A proline at the start of a helix, with leucines and charged side chains close by, marks the site addressed on the target, a hemerythrin-like domain-containing protein from Carboxydothermus. All structures and outcomes here are computed predictions rather than measurements, and real binding may differ.

Target sequence: MANCTEVMVKEHELILRMLDILETGADKLSRGEFVPPEVFTGAVIFIREFADRFHHGKEEDVFFPALYEAGMPEENSPQELLNLEHKLGRRFVGRLDEAAEQYMDGDDGAIPAVVEAARDYVRLLRQHILKENEGLFPVAERLMSDSLKERVNQNYAEVERERFPEDTVLRFTQLVERFEHLLDIKKN

Starting minibinder, 68 residues: MERLREFVKELIEEYGGSKSARYIRLFLSDPEVVLIFLIENSSNPEEVEERMIKMVKNTVKILYKFFD

The two are predicted to dock like this:
Amino acid sequence: MANCTEVMVKEHELILRMLDILETGADKLSRGEFVPPEVFTGAVIFIREFADRFHHGKEEDVFFPALYEAGMPEENSPQELLNLEHKLGRRFVGRLDEAAEQYMDGDDGAIPAVVEAARDYVRLLRQHILKENEGLFPVAERLMSDSLKERVNQNYAEVERERFPEDTVLRFTQLVERFEHLLDIKKN
Amino acid sequence: MERLREFVKELIEEYGGSKSARYIRLFLSDPEVVLIFLIENSSNPEEVEERMIKMVKNTVKILYKFFD
């Protein structure tokens, strides 16, 4: 049977791993432990390129329009609310970017701002992903026809091919693995 | 903001015993944070709050329909 959300749920799994990295880094910093600033500047790159351009871009350009085609209201809808959360997330990343750059430049006075921005983003995005995985995505799977689901998956692949290097997921998976190792995060 | 908070409380009371209560509470967890963000970027905070209330109401209605 066709599905339209499995690809996106797998991408959520990688995003959740980066959220764990951010939380661990923020917790270590708040305890006075050293965390290399590259963890936070690399997380900003991950968020902007993978979580936002790659993943949210497919939601906004492919998945949400398909929901409208399938009969979901365009306005006053769960996906409209979630899209506003994408915009809020971009604001939190901007704060993290600014603070992380100051920390990279040697300004330890930026550490509280790094911690706050990281925690704000983590809290927002964990709830955001949960809303999609347990709320919106099951609705979409019930609402969309098999033929529409197949078109959605073809359109995901087209966006990926047209807009991103073929090794995008591999590169960001390797970044996540590097930071997990750096912060001594165990995955079993 | 007071209108949204009061409205969210009413929704939780109304739907809190339903099969969809878990999902409804989940979608209601962040509307206040989103509203603050939108008000900061709007010349008409009252209109923005009204739109948020409509969005939350219809989202809850959709979730209730699909999960109950």

The proline is target P78. Residues numbered 72 or higher belong to the target, and all lower numbers below refer to the binder. The binder's second helix lays L26, F27, V33, V34 and F37 across P78, the leucines and K131, with salt bridges from R22 to E134, D30 to K131 and E40 to R91. Its third helix runs past the target's N76 loop and brings F66 and F67 against V139.

The first design, T59I, is favored by the calculation. The threonine, in the third helix, touches only target P78, whereas isoleucine also reaches S77 and L81, although binder M52 loses its contact with L81. A larger, nonpolar side chain probably suits this largely hydrophobic patch better than a hydroxyl does. The design becomes the current lead.

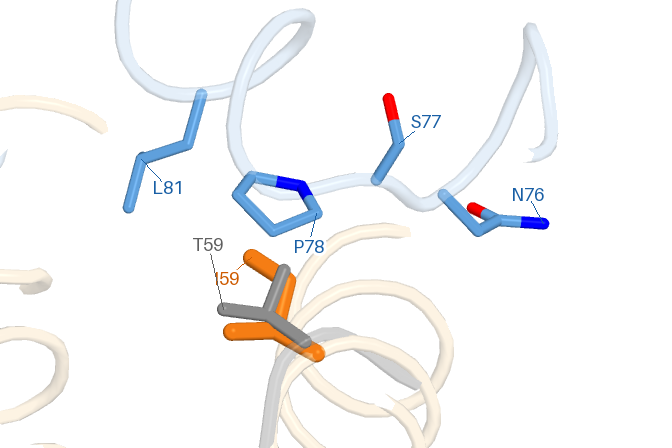
T59I beside target S77, P78 and L81, with the old side chain in gray, the new one in orange and target residues in blue. The close-ups each come from a single predicted structure, whose polar contacts are dashed; a bond that most other predictions lack is treated as absent in the text.

F27Y is disfavored relative to the current lead and is dropped. Phenylalanine rests against target P78, L82 and K131. Tyrosine exchanges L82 for L81 and forms a hydrogen bond to the K131 backbone. That bond may not repay the cost of placing a hydroxyl in mostly nonpolar surroundings.

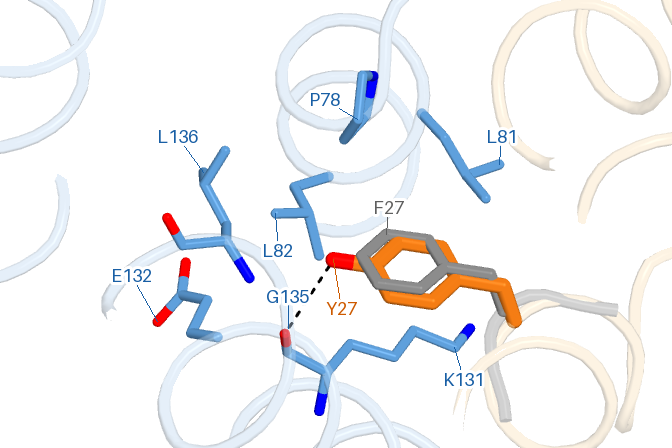
F27Y among target P78, L81, L82 and K131.

The paired substitution F37Q/I62V is disfavored by the calculation. In the second helix, F37 lies along target K87, L88 and R91, while glutamine keeps the L88 contact and meets R91 through a backbone hydrogen bond. In the third helix, valine retains the contacts of I62 with M72, P73 and P78, and binder R51 gains a salt bridge to E80. Losing the aromatic surface is a plausible cause, but the two effects are not separated.

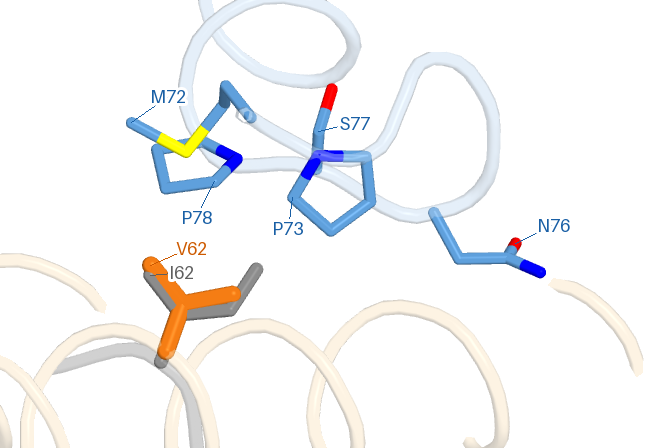
I62V next to target M72, P73 and P78.

With R22T/I59V, the calculation again favors the current lead. Threonine gives up the salt bridge between binder R22 and target E134 and finds no lasting partner. Valine, one carbon smaller than isoleucine, still touches S77 and P78 but falls short of L81. Either loss could account for the result.

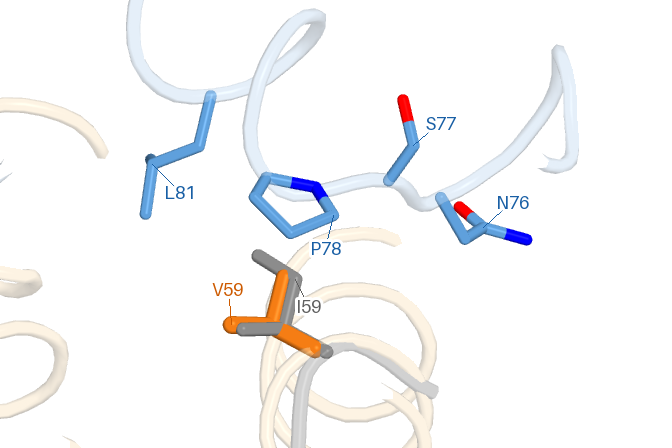
I59V with target S77, P78 and L81.

F67S is strongly disfavored. Near the end of the third helix, the phenylalanine ring covers target G135, P138 and V139, whereas serine only grazes R142. Elsewhere, binder F27 gains L81 and M55 loses L84. Because this substitution is made alone, it points directly to position 67, where a broad nonpolar ring probably fills the space left open by the target's glycine.

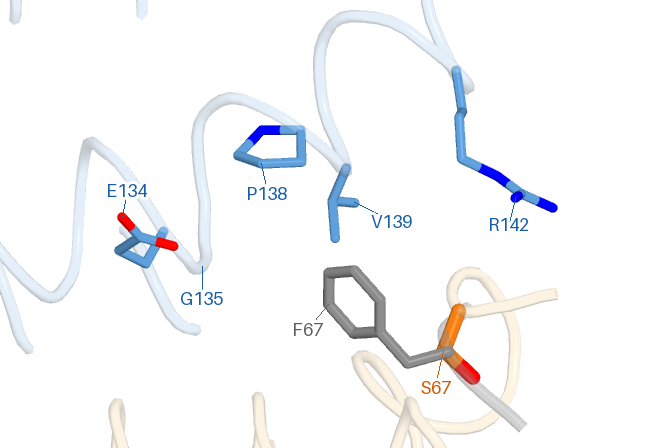
F67S facing target G135, P138, V139 and R142.

The design L26R/M55L is disfavored by the calculation and is not retained. Binder L26 lies against target L130 and K131; arginine keeps L130, leaves K131 and pairs with E134. In the third helix, leucine preserves the contacts of M55 with N76, E80 and L81 and trades L84 for S77. The added salt bridge may be worth little, since R22 already serves E134 and the new positive charge sits near K131.

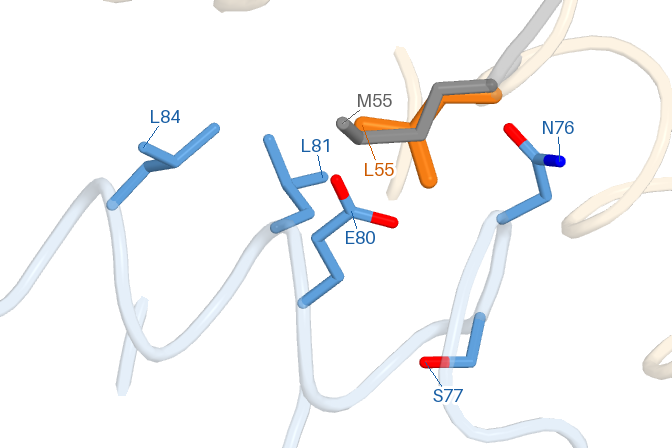
M55L, from L26R/M55L, beside target N76, S77, E80, L81 and L84.

The design Y23V/M55L is favored, and both substitutions join T59I in the current lead. In the second helix, Y23 leans on target E134, while valine only brushes E134 and G135, and neighboring L26 shifts from K131 to E134. L55 makes the same contacts as in the preceding design. The opposite outcomes therefore suggest that Y23V is better accommodated than L26R, without showing whether M55L helps by itself.

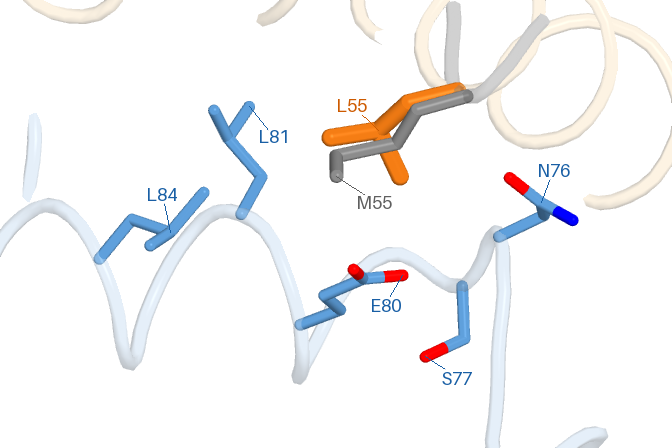
M55L, from Y23V/M55L, beside target N76, S77, E80, L81 and L84.

For N58G, the calculation disfavors the change. The asparagine, in the third helix, sits against target N76 and hydrogen-bonds to its backbone, but glycine hardly reaches it. Binder K54 also loses N76, while other shifts include a new hydrogen bond from N41 to R91. A looser hold on the target loop is a likely explanation, and glycine may also destabilize the binder helix.

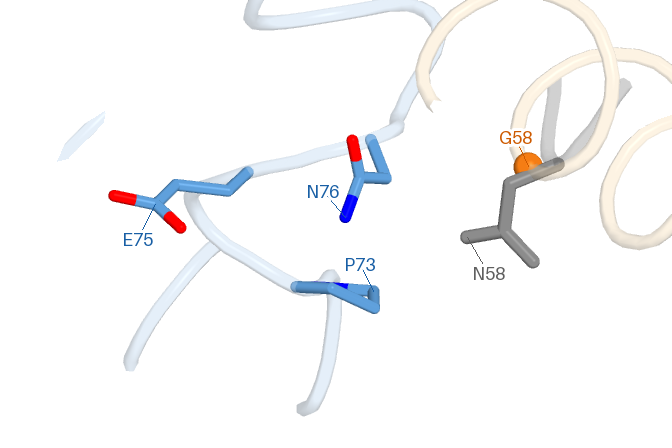
N58G near target P73, E75 and N76.

L55T is neither favored nor disfavored, so the current lead keeps leucine. Threonine gives up target S77, E80 and L81 but stays against N76 and adds a hydrogen bond to it, while binder M52 picks up L81. These changes may offset each other, which suggests that position 55 need not be large and hydrophobic.

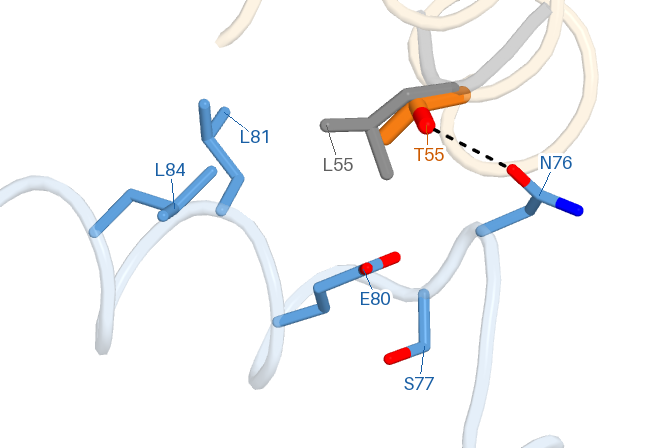
L55T with target N76, S77, E80 and L81.

F27G/E40D is strongly disfavored by the calculation. Glycine removes the ring that meets target P78 and K131, leaving only a faint contact with L81, and the shorter aspartate loses the salt bridge that E40 makes with R91. Binder S29 switches its hydrogen bonding from Q127 to E85 and K131, and I62 leaves P78. A cavity at position 27 could explain this wider rearrangement, though E40D may contribute.

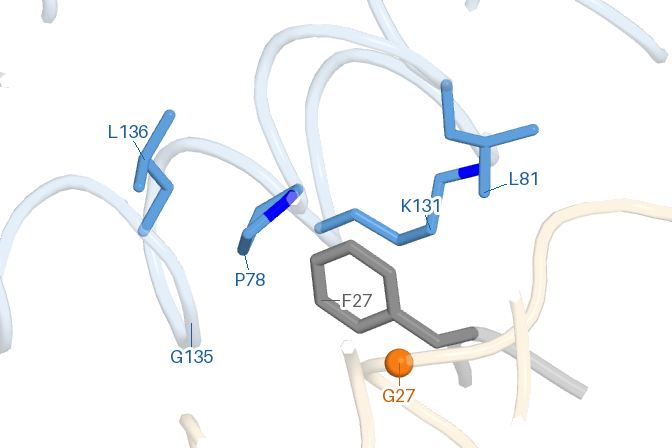
F27G among target P78, L81, K131 and G135.

The combination F37Y/I59S is disfavored. Tyrosine keeps the contacts of F37 with target K87, L88 and R91. Serine stays against S77 and P78 and hydrogen-bonds to the S77 backbone, but no longer reaches L81. Binder V34 also loses L81, and N58 loses its hydrogen bond to N76. The result fits a preference for a larger nonpolar residue at 59, although the serine is not tested alone.

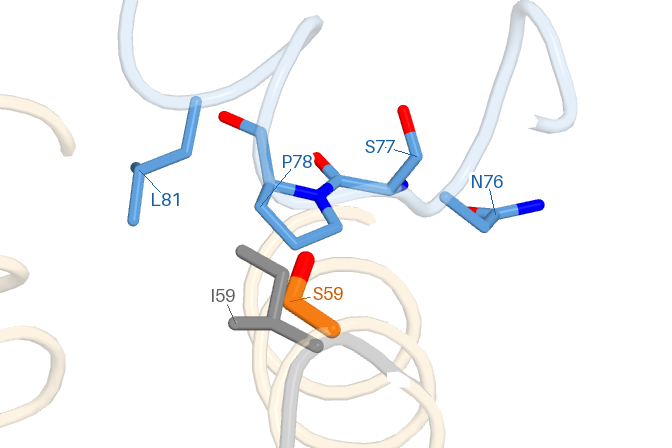
I59S beside target N76, S77, P78 and L81.

Introducing V34F/L55A gives a design that the calculation strongly disfavors. In the second helix, V34 nestles against target L81 and L84, yet the larger phenylalanine has no consistent target contact, perhaps because it cannot fit the same space. Alanine keeps N76 but loses S77, E80 and L81. Threonine at 55 sheds those same contacts without penalty, which casts suspicion on V34F, but alanine also lacks the threonine's hydrogen bond.

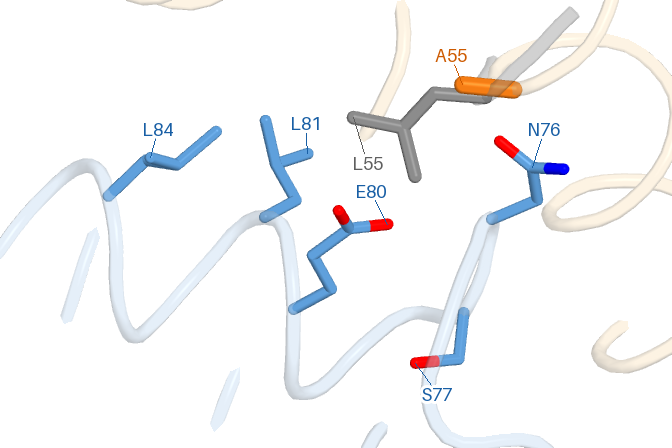
L55A facing target N76, S77, E80 and L81.

F37Y/N41S is disfavored against the current lead. This time the tyrosine leaves target K87, lies against L88 and F92, and meets R91 through a backbone hydrogen bond. Position 41, a helical turn away, only skims R91 as either asparagine or serine. Binder V33 loses L88 and V34 loses L81, so the second helix may sit less closely on the target's leucines.

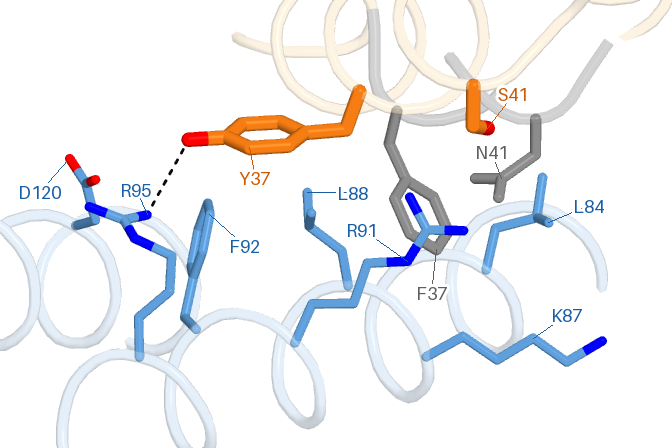
F37Y/N41S with target K87, L88, R91 and F92.

With F27L/D30H, the design is strongly disfavored. Leucine keeps target K131 but loses P78. Histidine removes the close approach of binder D30 to the similarly charged E85, but also loses the K131 salt bridge and makes no stable contact in its place. Farther away, F67 slips off G135 and P138. Weakened packing at both aromatic positions may explain the size of the effect, which cannot be assigned to one substitution.

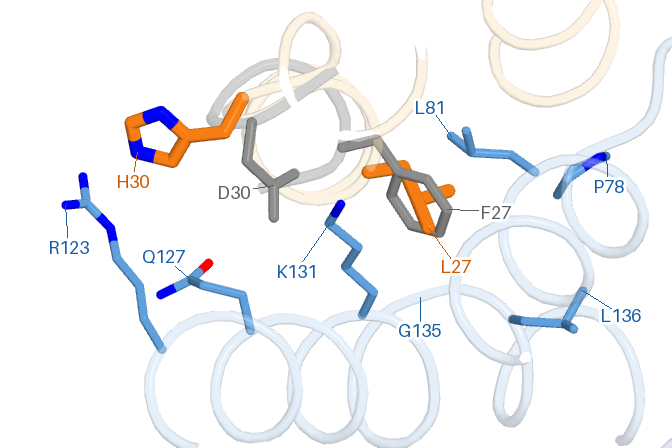
F27L/D30H near target P78, L81, Q127 and K131.

D30T/I59M is favored by the calculation and becomes the current lead. Aspartate pairs with target K131 at the price of lying near the negative E85, whereas neutral threonine touches and hydrogen-bonds to both. Methionine keeps the contacts of I59 with S77, P78 and L81. Binder F27 gains G135, P31 gains L81 and I62 gains S77, while L55 loses S77 and L81. Relief of charge repulsion is a reasonable explanation, though the flexible methionine may share in the gain.

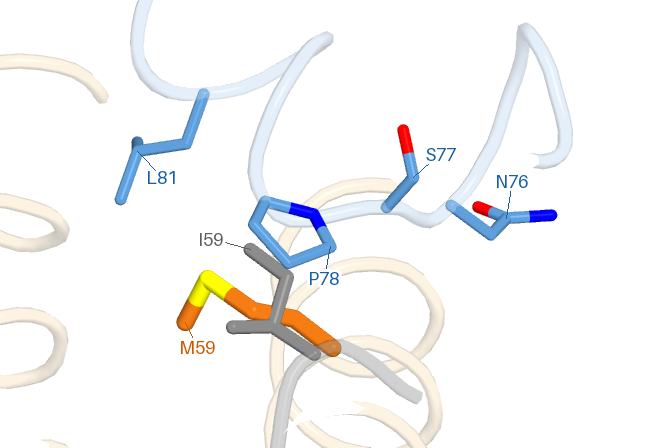
I59M against target S77, P78 and L81.

F27W/E40V comes out about level with the current lead and is not adopted. Tryptophan keeps the contacts of F27 with target P78, L82, K131 and G135, adds L81 and L136, and hydrogen-bonds to the K131 backbone. Valine loses the E40 salt bridge to R91 and has no persistent target contact. A gain at one position may cancel a loss at the other, or both effects may be small.

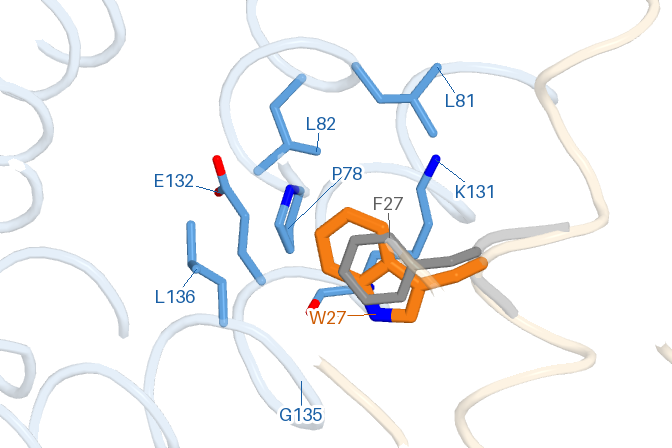
F27W among target P78, L81, L82, K131, G135 and L136.

The best design overall is the one produced by D30T/I59M, which differs from the start by Y23V/D30T/M55L/T59M. It is strongly favored by the calculation over the starting design, and its interface is predicted with confidence.

Final sequence: MERLREFVKELIEEYGGSKSARVIRLFLSTPEVVLIFLIENSSNPEEVEERMIKLVKNMVKILYKFFD

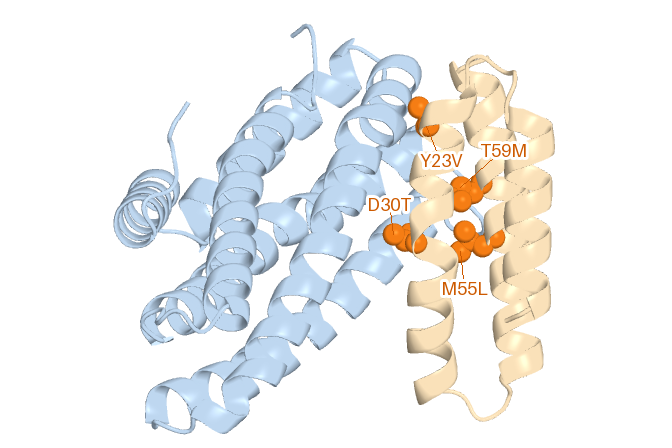
The final complex, with the target in pale blue, the binder in pale orange and the side chains that differ from the start as orange spheres.

The predictions favor a binder that surrounds target P78 and the nearby leucines with well-fitted nonpolar side chains. Binder position 59 does best with a residue long enough to reach L81, such as isoleucine or methionine, with I62 covering P78 and the adjacent loop. Phenylalanine at 67, over G135, P138 and V139, has the clearest individual support. Position 27 appears to need an aromatic ring, with phenylalanine preferred to tyrosine and tryptophan tolerated alongside E40V. Paired substitutions also suggest keeping a compact valine at 34 and phenylalanine at 37.

Among the polar contacts, the predictions favor asparagine at 58 against the target's N76 backbone and, together with M59, a neutral threonine at 30 between E85 and K131. The salt bridges from binder R22 and E40 remain, although neither is tested alone, and position 55 accepts leucine or threonine. The changes to avoid are serine at 67, glycine at 58 and tyrosine at 27. On the less direct evidence of pairs, the same holds for smaller residues at 27 or 59, a bulky ring at 34, arginine at 26, histidine at 30 and more polar side chains at 37.